# Side-chain swaps in a nanobody against a class I methyltransferase

A glycine, with no side chain to shield its backbone, lies among the hydrophobic and charged residues of this site. The target is a class I SAM-dependent methyltransferase from the TACK group, and the binder is a nanobody. All structures and effects described here come from computation, not experiment.

Target sequence: MKVFYKPSKIDVMMKYNLTSRGYDELYGEEQIEKCLEVRREIKTLKDKTVLDIGCGTGIIEGMLLEAKHIIGLDISIEMIKIAKNKYKGDYVISWINADAENLPIKSESIDISLMITVMQNIPNPLNALREIERTLKIGGEAIVTYPKAHYKPEEILEDTSKLEFLKNIGFKTTCTKDIIVKLKNGGIGKRNLYKD

Starting nanobody: QVQLVESGGGLVQAGDSLTLSCAASGRTHLINFMGWFRQHPGKEREFVASINSFGGKTYYADSVKGRFTISRDDVKNMVYLQMNSLKPEDTAVYYCAANLPGQNPRDAEGYLYWGQGTQVTVSS

This is the structural model for those sequences.
Amino acid sequence: MKVFYKPSKIDVMMKYNLTSRGYDELYGEEQIEKCLEVRREIKTLKDKTVLDIGCGTGIIEGMLLEAKHIIGLDISIEMIKIAKNKYKGDYVISWINADAENLPIKSESIDISLMITVMQNIPNPLNALREIERTLKIGGEAIVTYPKAHYKPEEILEDTSKLEFLKNIGFKTTCTKDIIVKLKNGGIGKRNLYKD
Amino acid sequence: QVQLVESGGGLVQAGDSLTLSCAASGRTHLINFMGWFRQHPGKEREFVASINSFGGKTYYADSVKGRFTISRDDVKNMVYLQMNSLKPEDTAVYYCAANLPGQNPRDAEGYLYWGQGTQVTVSS
């Protein structure tokens, strides 16, 4: 997908540090409500390592500060710079500029993975789901949201059925513009019979 | 929206203690941090302390660490600032403020909602 950027928009975001006017234009109440609904699906952050795939400017990270460790990951270095500046001094958060289809994250190292309103921008969505599957610990969970404008529940079920270990354990079609899908790494298969 | 009302200000002597309270109402489920800022005469507002609504993470300005404590009551949507060992230089109008997710938790520009302020005067 070819995306053109107006350089001034990214520059404005970096310079203004999200003033109230910029906040209204950039985030909107609906994006915050979506993040709140995702946060509600997380039972505990105690001793958890959380991976936020497509973290943007870091909206949900402020709701995750109890975690043992938070990894904010985005393909846009400019979004990472904005997010990092907002959380300057918060060493519980690490920031990574990377592609969701090839995560620089060790296998079976993440307790909770989040991917909020990112799926529609990924050229090969199944590759990103397989990277989530690979990086999640056995018993680890992921929360992935799908814009209703691009996806129906049937399509989501079809895509997730292609995953061997990451199982769909529920989804929510709330009043947000996204469908919220919860997935769990069951870890069942012959892979678990071998060392490595 | 979110409305904030401060209380508890007043005149005290150096070395005294004072507790400020802030009541939040409206769409309080949106709040990420609540905090306190203060404004000395002729100066810009400065950060004092803030507390996260999702787990109680706190931040303090260096000038108040060890003397001030921020806390919250989630049931009542209240935030408190306990101010101990008050000094004349703590004299200011104290403002309660709240921010939303994605806003800077320590800079005034990161706070969208503000109270009207309460005066604290510390005499020597």

Numbering runs sequentially along each chain, not by an antibody scheme, and residues are the binder's unless marked as the target's. That glycine is target Gly62, initially met by Asn32 and Asn52. Each variant is built on and compared with the baseline, the best design so far.

## Arg27→Ser/Gly55→Ala/Asn104→Asp

In this variant, the binder's predicted hold on the target is weaker. Arg27 in CDR1 forms salt bridges with target Glu29 and Glu33, which short, neutral serine cannot reproduce. Gly55 (CDR2) and Asn104 (CDR3) only graze the target. The lost charge is a plausible cause, but no reliable pose emerges to confirm it.

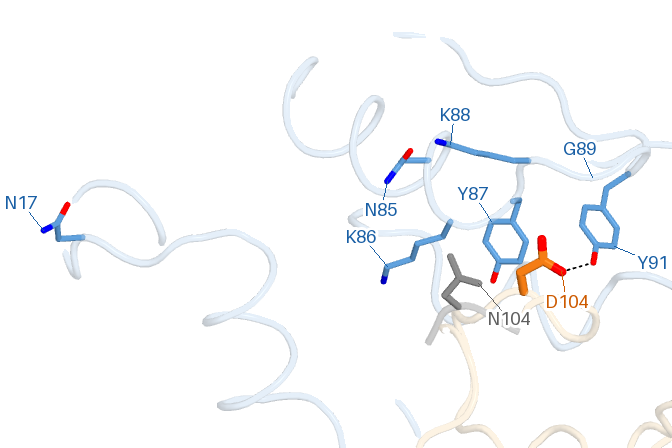
Asn104→Asp near target Asn85, Lys86 and Lys88, with the old side chain gray, the new one orange and target residues blue. Dashes in these pictures mark polar contacts in a single prediction; some don't hold up in repeat predictions, and the text doesn't count them.

## Asn32→Trp

With this swap, predicted binding suffers. Asn32 in CDR1 rests against target Gly62. The variant cannot be placed with confidence, but an indole ring may be too bulky so close to the target backbone.

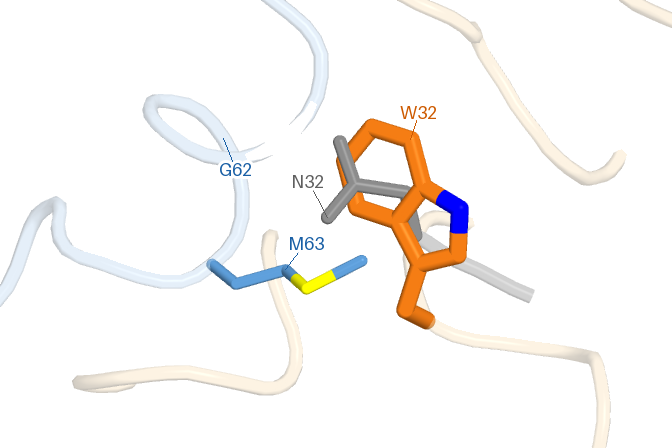
Asn32→Trp near target Gly62 and Met63, with the variant laid onto the earlier pose.

## Leu30→Ile/Asn32→Leu/Leu100→Pro

This variant is predicted to bind more loosely than the baseline. Leu30 in CDR1 skims the target helix around Glu33, while Leu100 in CDR3 lies against target Tyr23 and Ile32. Leucine removes the polar amide at 32, and proline constrains the CDR3 backbone. Either could matter, and the new pose is uncertain.

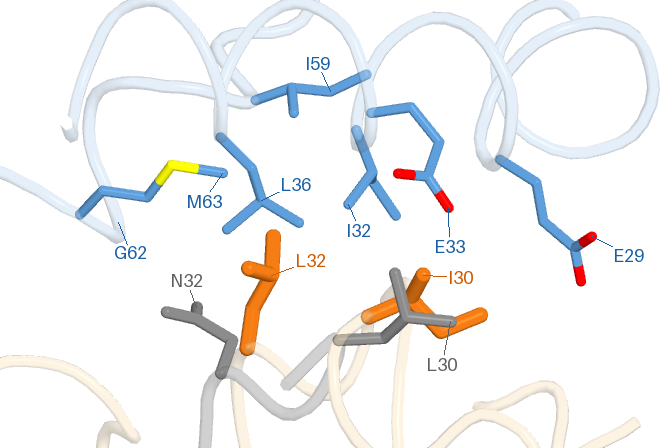
Leu30→Ile and Asn32→Leu near target Glu33, Leu36, Gly62 and Met63.

## Arg27→Asn/His29→Phe/Leu100→Val

The binder is now expected to bind much less readily. Arg27 loses its charge, and phenylalanine cannot make the hydrogen bond from His29 to target Glu33. Valine also shortens the reach toward target Ile32. No dependable pose results, though stripping polar partners from the glutamates is a likely cost.

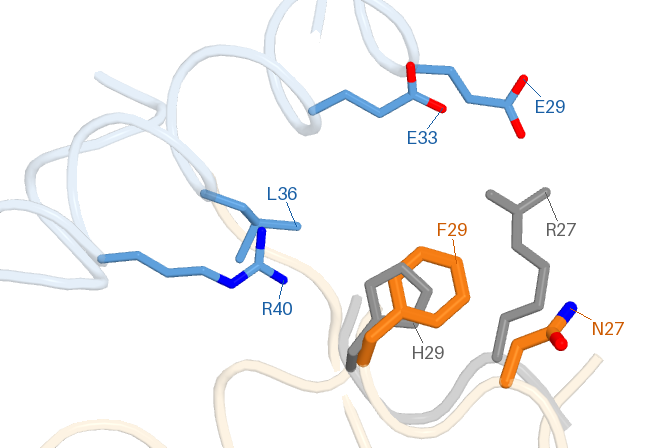
His29→Phe and Arg27→Asn near target Glu29 and Glu33.

## Asn104→Asp

Once this swap is made alone, the modelled grip is about as tight as the baseline's, which is retained. Asn104 brushes target Asn85 and Lys86, whereas aspartate hydrogen-bonds to and lies against target Tyr91 in a shifted pose.

Asn32 moves from target Gly62 to Met63, Lys57 meets target Glu66, and Tyr59 trades its hydrogen bond to target Asp90 for packing on Tyr91. Asn52 loses its bond to the target Gly62 backbone. Gains and losses apparently cancel.

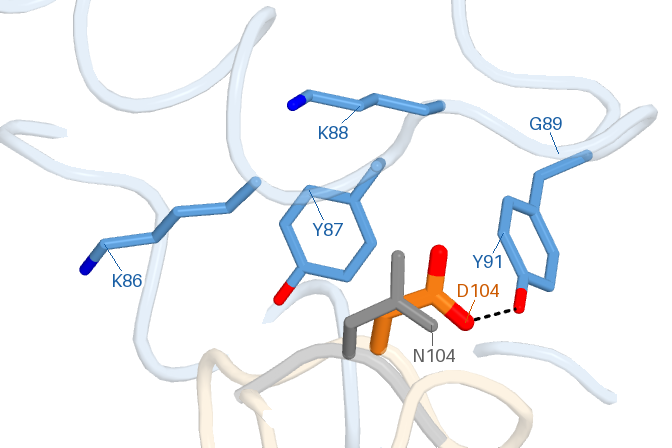
Asn104→Asp near target Lys88 and Tyr91, with the old binder laid onto the new pose.

## Asn32→Val/Phe33→Tyr/Leu100→Val

The predicted hold is weaker in this variant, and its pose is unresolved. Valine puts a branched, nonpolar group where Asn32 meets target Gly62, tyrosine adds a hydroxyl where Phe33 meets target Leu65, and position 100 shrinks. Each could disturb the fit, but their effects cannot be separated.

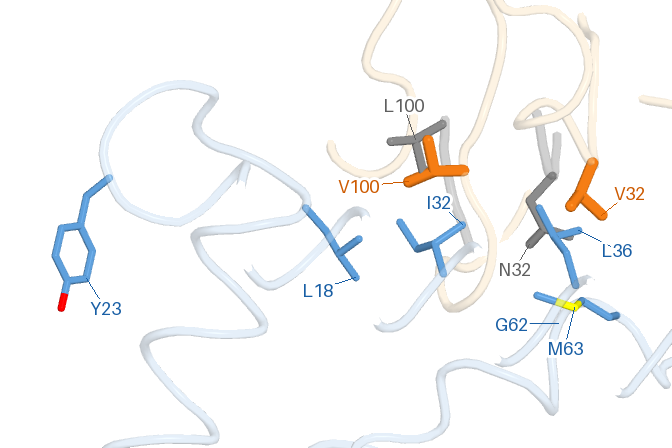
Asn32→Val and Leu100→Val near target Tyr23, Ile32, Gly62 and Met63.

## His29→Val/Phe54→Tyr/Lys57→Trp

Computed binding suffers badly. Valine cannot hydrogen-bond to target Glu33. In CDR2, Phe54 nestles against target Leu36, Arg39 and Met63, where a hydroxyl may be hard to bury, and tryptophan adds bulk where Lys57 grazes target Leu65 and Asp90. Without a trustworthy pose, these remain conjectures.

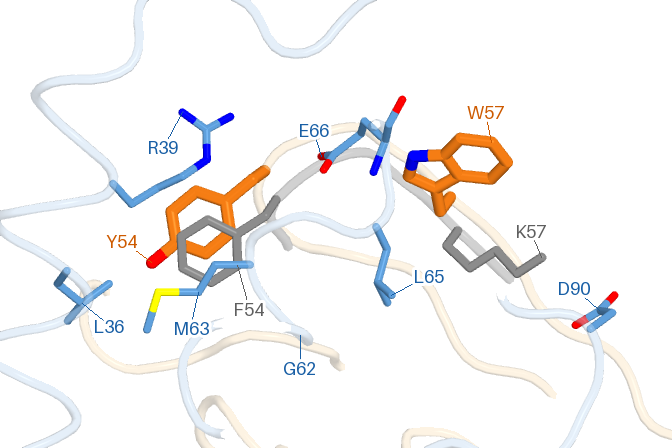
Phe54→Tyr and Lys57→Trp near target Leu36, Arg39, Met63 and Leu65.

## Arg27→Gly/His29→Arg/Tyr59→Lys

The prediction is for far looser binding than the baseline's. Glycine forfeits the Arg27 salt bridges, arginine replaces the histidine facing target Glu33, and lysine replaces the CDR2 tyrosine that hydrogen-bonds to target Asp90. The new charges could suit these acidic partners, yet the combination yields no convincing pose.

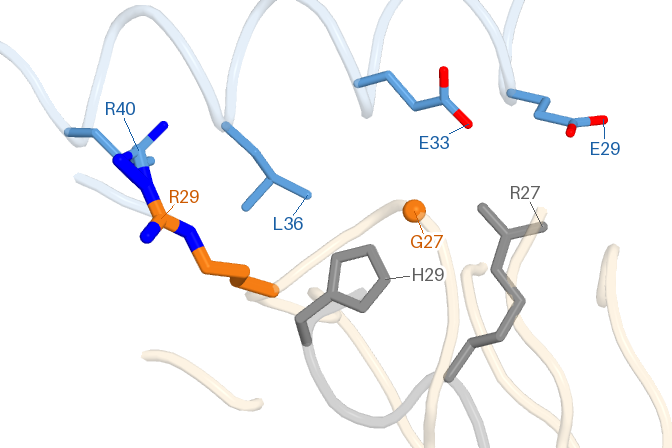
His29→Arg and Arg27→Gly near target Glu29, Glu33 and Arg40.

## Gln103→Arg

The binder is now predicted to bind more readily, and this variant becomes the baseline. Gln103 in CDR3 leans on target Tyr23, while arginine makes no persistent target contact. The contacts do not explain the gain.

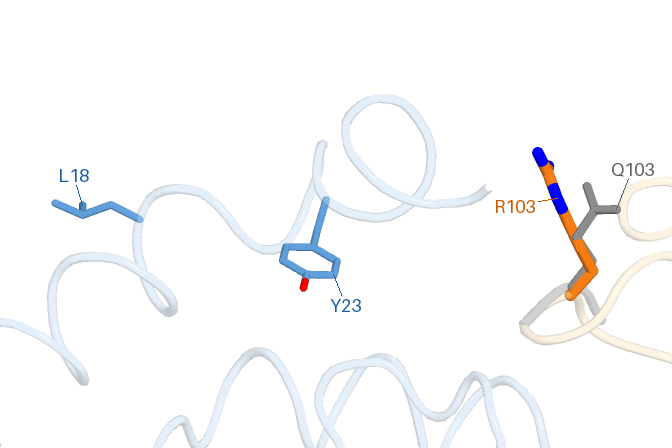
Gln103→Arg near target Leu18 and Tyr23.

## His29→Arg

With this swap alone, the modelled grip tightens, and it is carried forward. In the baseline, His29 now only brushes target Glu33 and Leu36. The longer, positively charged arginine forms a salt bridge with target Glu33, which seems to outweigh repulsion from nearby target Arg40. The earlier loss with Arg29 therefore probably arose from its companion swaps, although the baseline also differed.

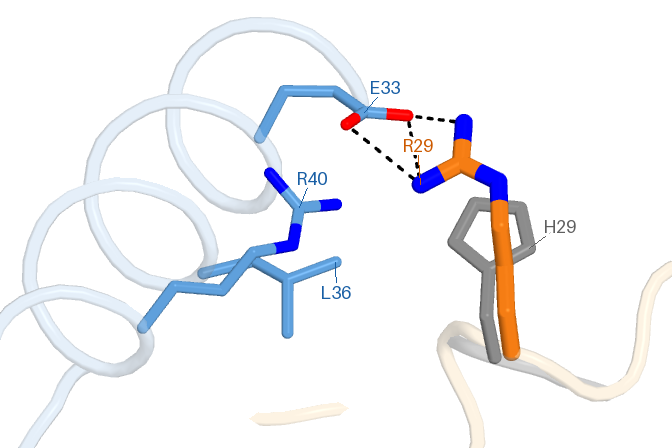
His29→Arg near target Glu33, Leu36 and Arg40.

## Thr28→Ile

This variant has a weaker predicted hold. Neither side chain at this CDR1 position keeps contact with the target, but the baseline's hydrogen bond from Lys57 to the target Leu65 backbone disappears. An indirect effect through loop shape is possible, though unproven.

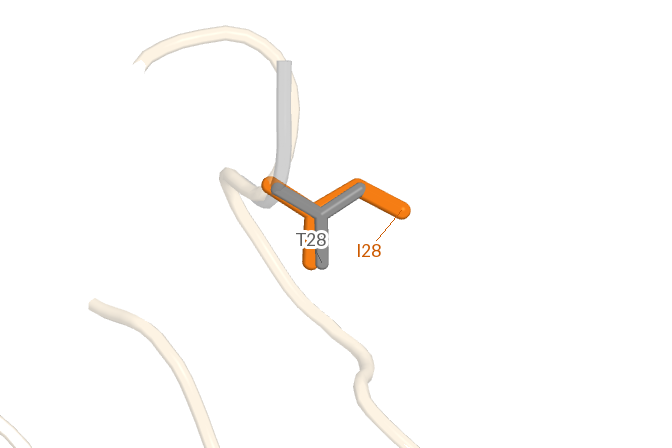
Thr28→Ile, with no target residue close enough to draw.

## Leu30→Ile/Asn104→Arg/Leu112→Asn

Predicted binding improves, and all three swaps enter the baseline. Asn104 simply rests on target Lys86. Arginine keeps that contact and hydrogen-bonds to target Asn85, including its backbone, despite the like charge of nearby target Lys88.

Leu30 packs against target Glu29, whereas isoleucine only skims target Glu33 and Leu36. Position 112 in CDR3 has no lasting contact before or after. The new hydrogen bonds offer the clearest explanation, but no variant isolates them.

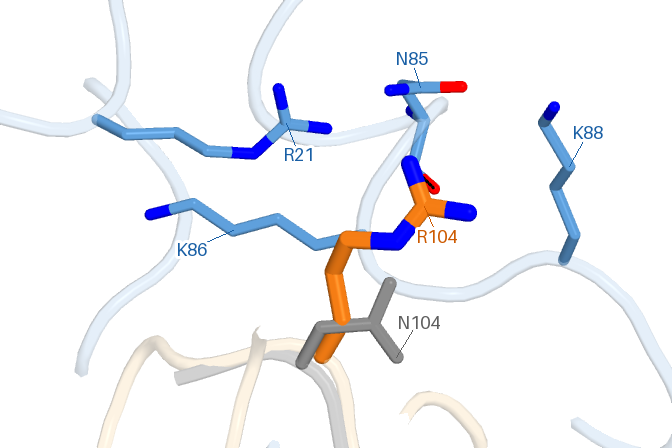
Asn104→Arg near target Asn85, Lys86 and Lys88.

## Lys57→Gln

This variant is predicted to be indistinguishable from the baseline and is not kept. Glutamine gives up the hydrogen bond to the target Leu65 backbone but packs against target Leu65 and Glu66. The binder's Lys65 also gains a salt bridge with target Asp90, which may compensate.

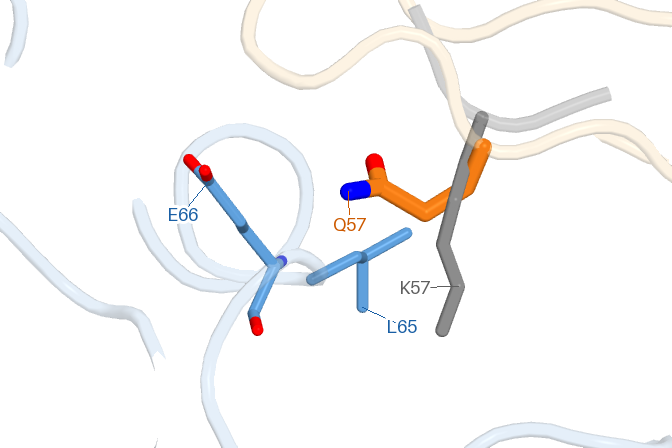
Lys57→Gln near target Leu65 and Glu66.

## Thr28→Ile/Met34→Val/Asp107→Glu

The binder is expected to bind less readily. None of these positions, in CDR1 and CDR3, holds a target contact before or after. Tyr59 gains packing on target Asp90, but Asn32 loses the hydrogen bond it makes to the target Gly62 backbone in the baseline, suggesting an indirect disturbance.

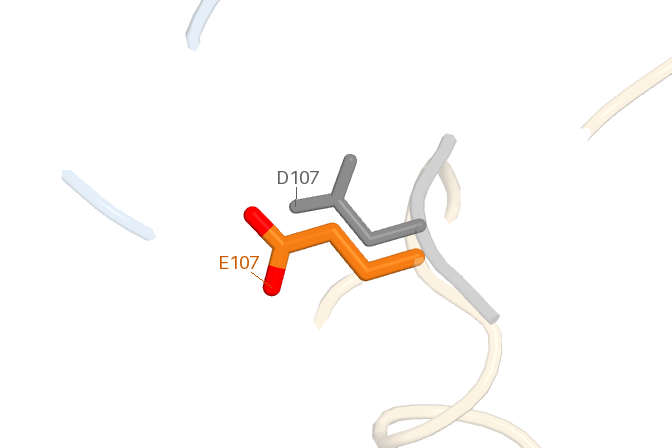
Asp107→Glu, with no target residue close enough to draw.

## Asn32→Gly

Once this swap is made, the modelled grip is much looser. Glycine abandons both the hydrogen bond and the packing at target Gly62. Lys57 also loses its bond to target Leu65, and Tyr59 and Pro105 leave target Tyr91. A restored bond from Tyr59 to target Asp90 does not make up for this. Asparagine's compact amide appears to help seat the wider interface.

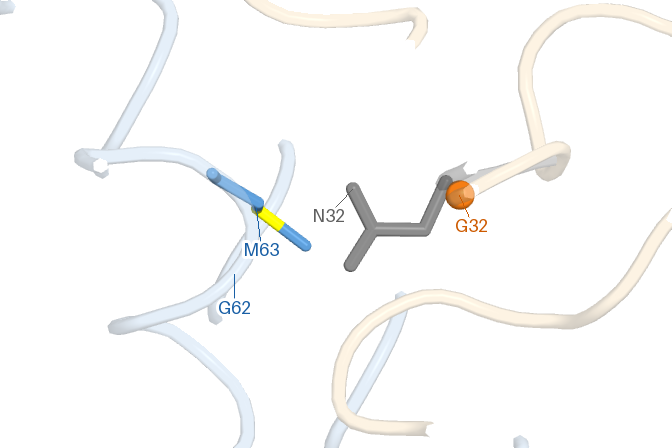
Asn32→Gly near target Gly62 and Met63.

## Asp107→Glu

With this swap alone, computed binding suffers. Aspartate has no stable target contact, and the longer glutamate just reaches target Lys88. Asn32 again loses its hydrogen bond to target Gly62, so this swap could account for that loss in the earlier combination.

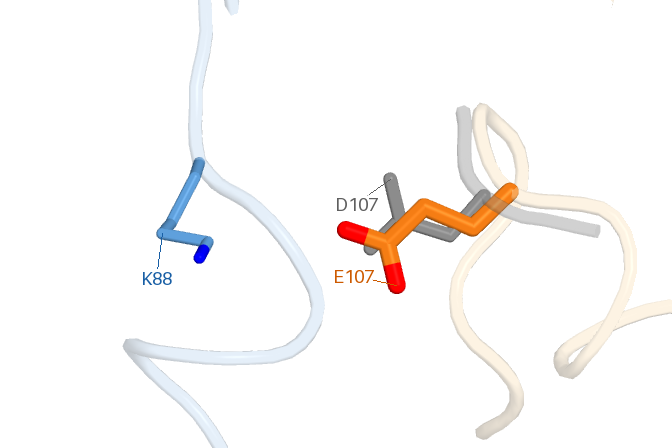
Asp107→Glu near target Lys88.

## Met34→Val

The predicted hold is essentially unchanged, and the baseline stays. Neither side chain engages the target, so this swap probably contributed little to the decline seen alongside Thr28→Ile/Asp107→Glu.

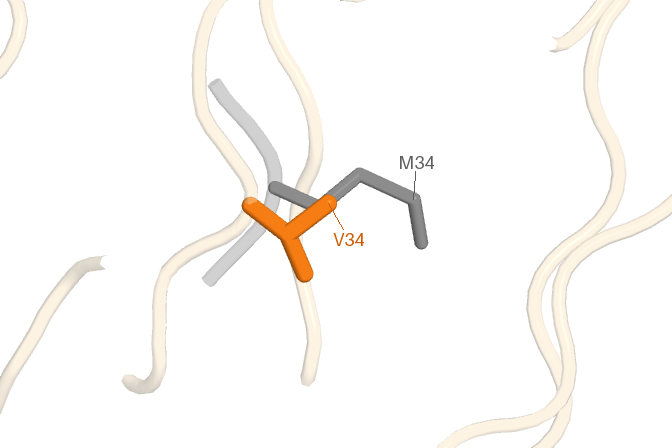
Met34→Val, with no target residue close enough to draw.

## Final design and site preferences

The best design carries His29→Arg/Leu30→Ile/Gln103→Arg/Asn104→Arg/Leu112→Asn. It is predicted to bind far better than the start, with a confidently modelled interface.

Final nanobody: QVQLVESGGGLVQAGDSLTLSCAASGRTRIINFMGWFRQHPGKEREFVASINSFGGKTYYADSVKGRFTISRDDVKNMVYLQMNSLKPEDTAVYYCAANLPGRRPRDAEGYNYWGQGTQVTVSS

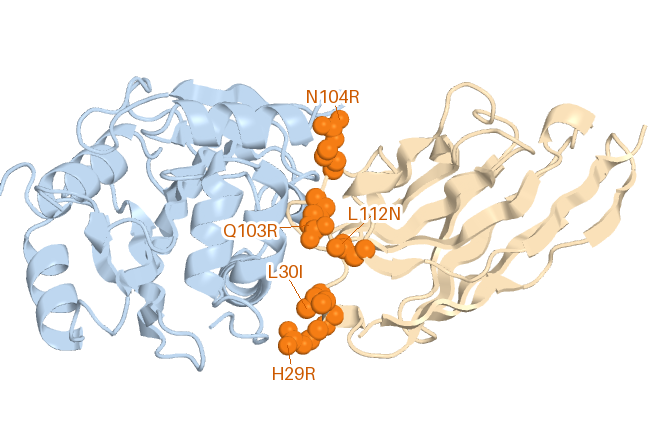
The final complex, with the target pale blue, the binder pale orange and the changed side chains as orange spheres.

The predictions favor long, positive side chains at 27 and 29, facing target Glu29 and Glu33, and a compact amide at 32, joining Asn52 at the target Gly62 backbone. Phe33, Phe54, Leu100 and Pro101 provide nonpolar cover for target Ile32, Leu36, Met63 and Leu65, although none was varied alone. Tyr59 and Pro105 rest on target Tyr91.

Arginine is favored at 103, for unclear reasons, and at 104, as part of a combination, where it reaches target Asn85. Position 57 accepts lysine or glutamine, and 34 methionine or valine.

The predictions argue against glycine or tryptophan at 32 and, less directly, against removing the charge at 27. They also disfavor Thr28→Ile and Asp107→Glu, which weaken modelled binding from positions with little or no target contact.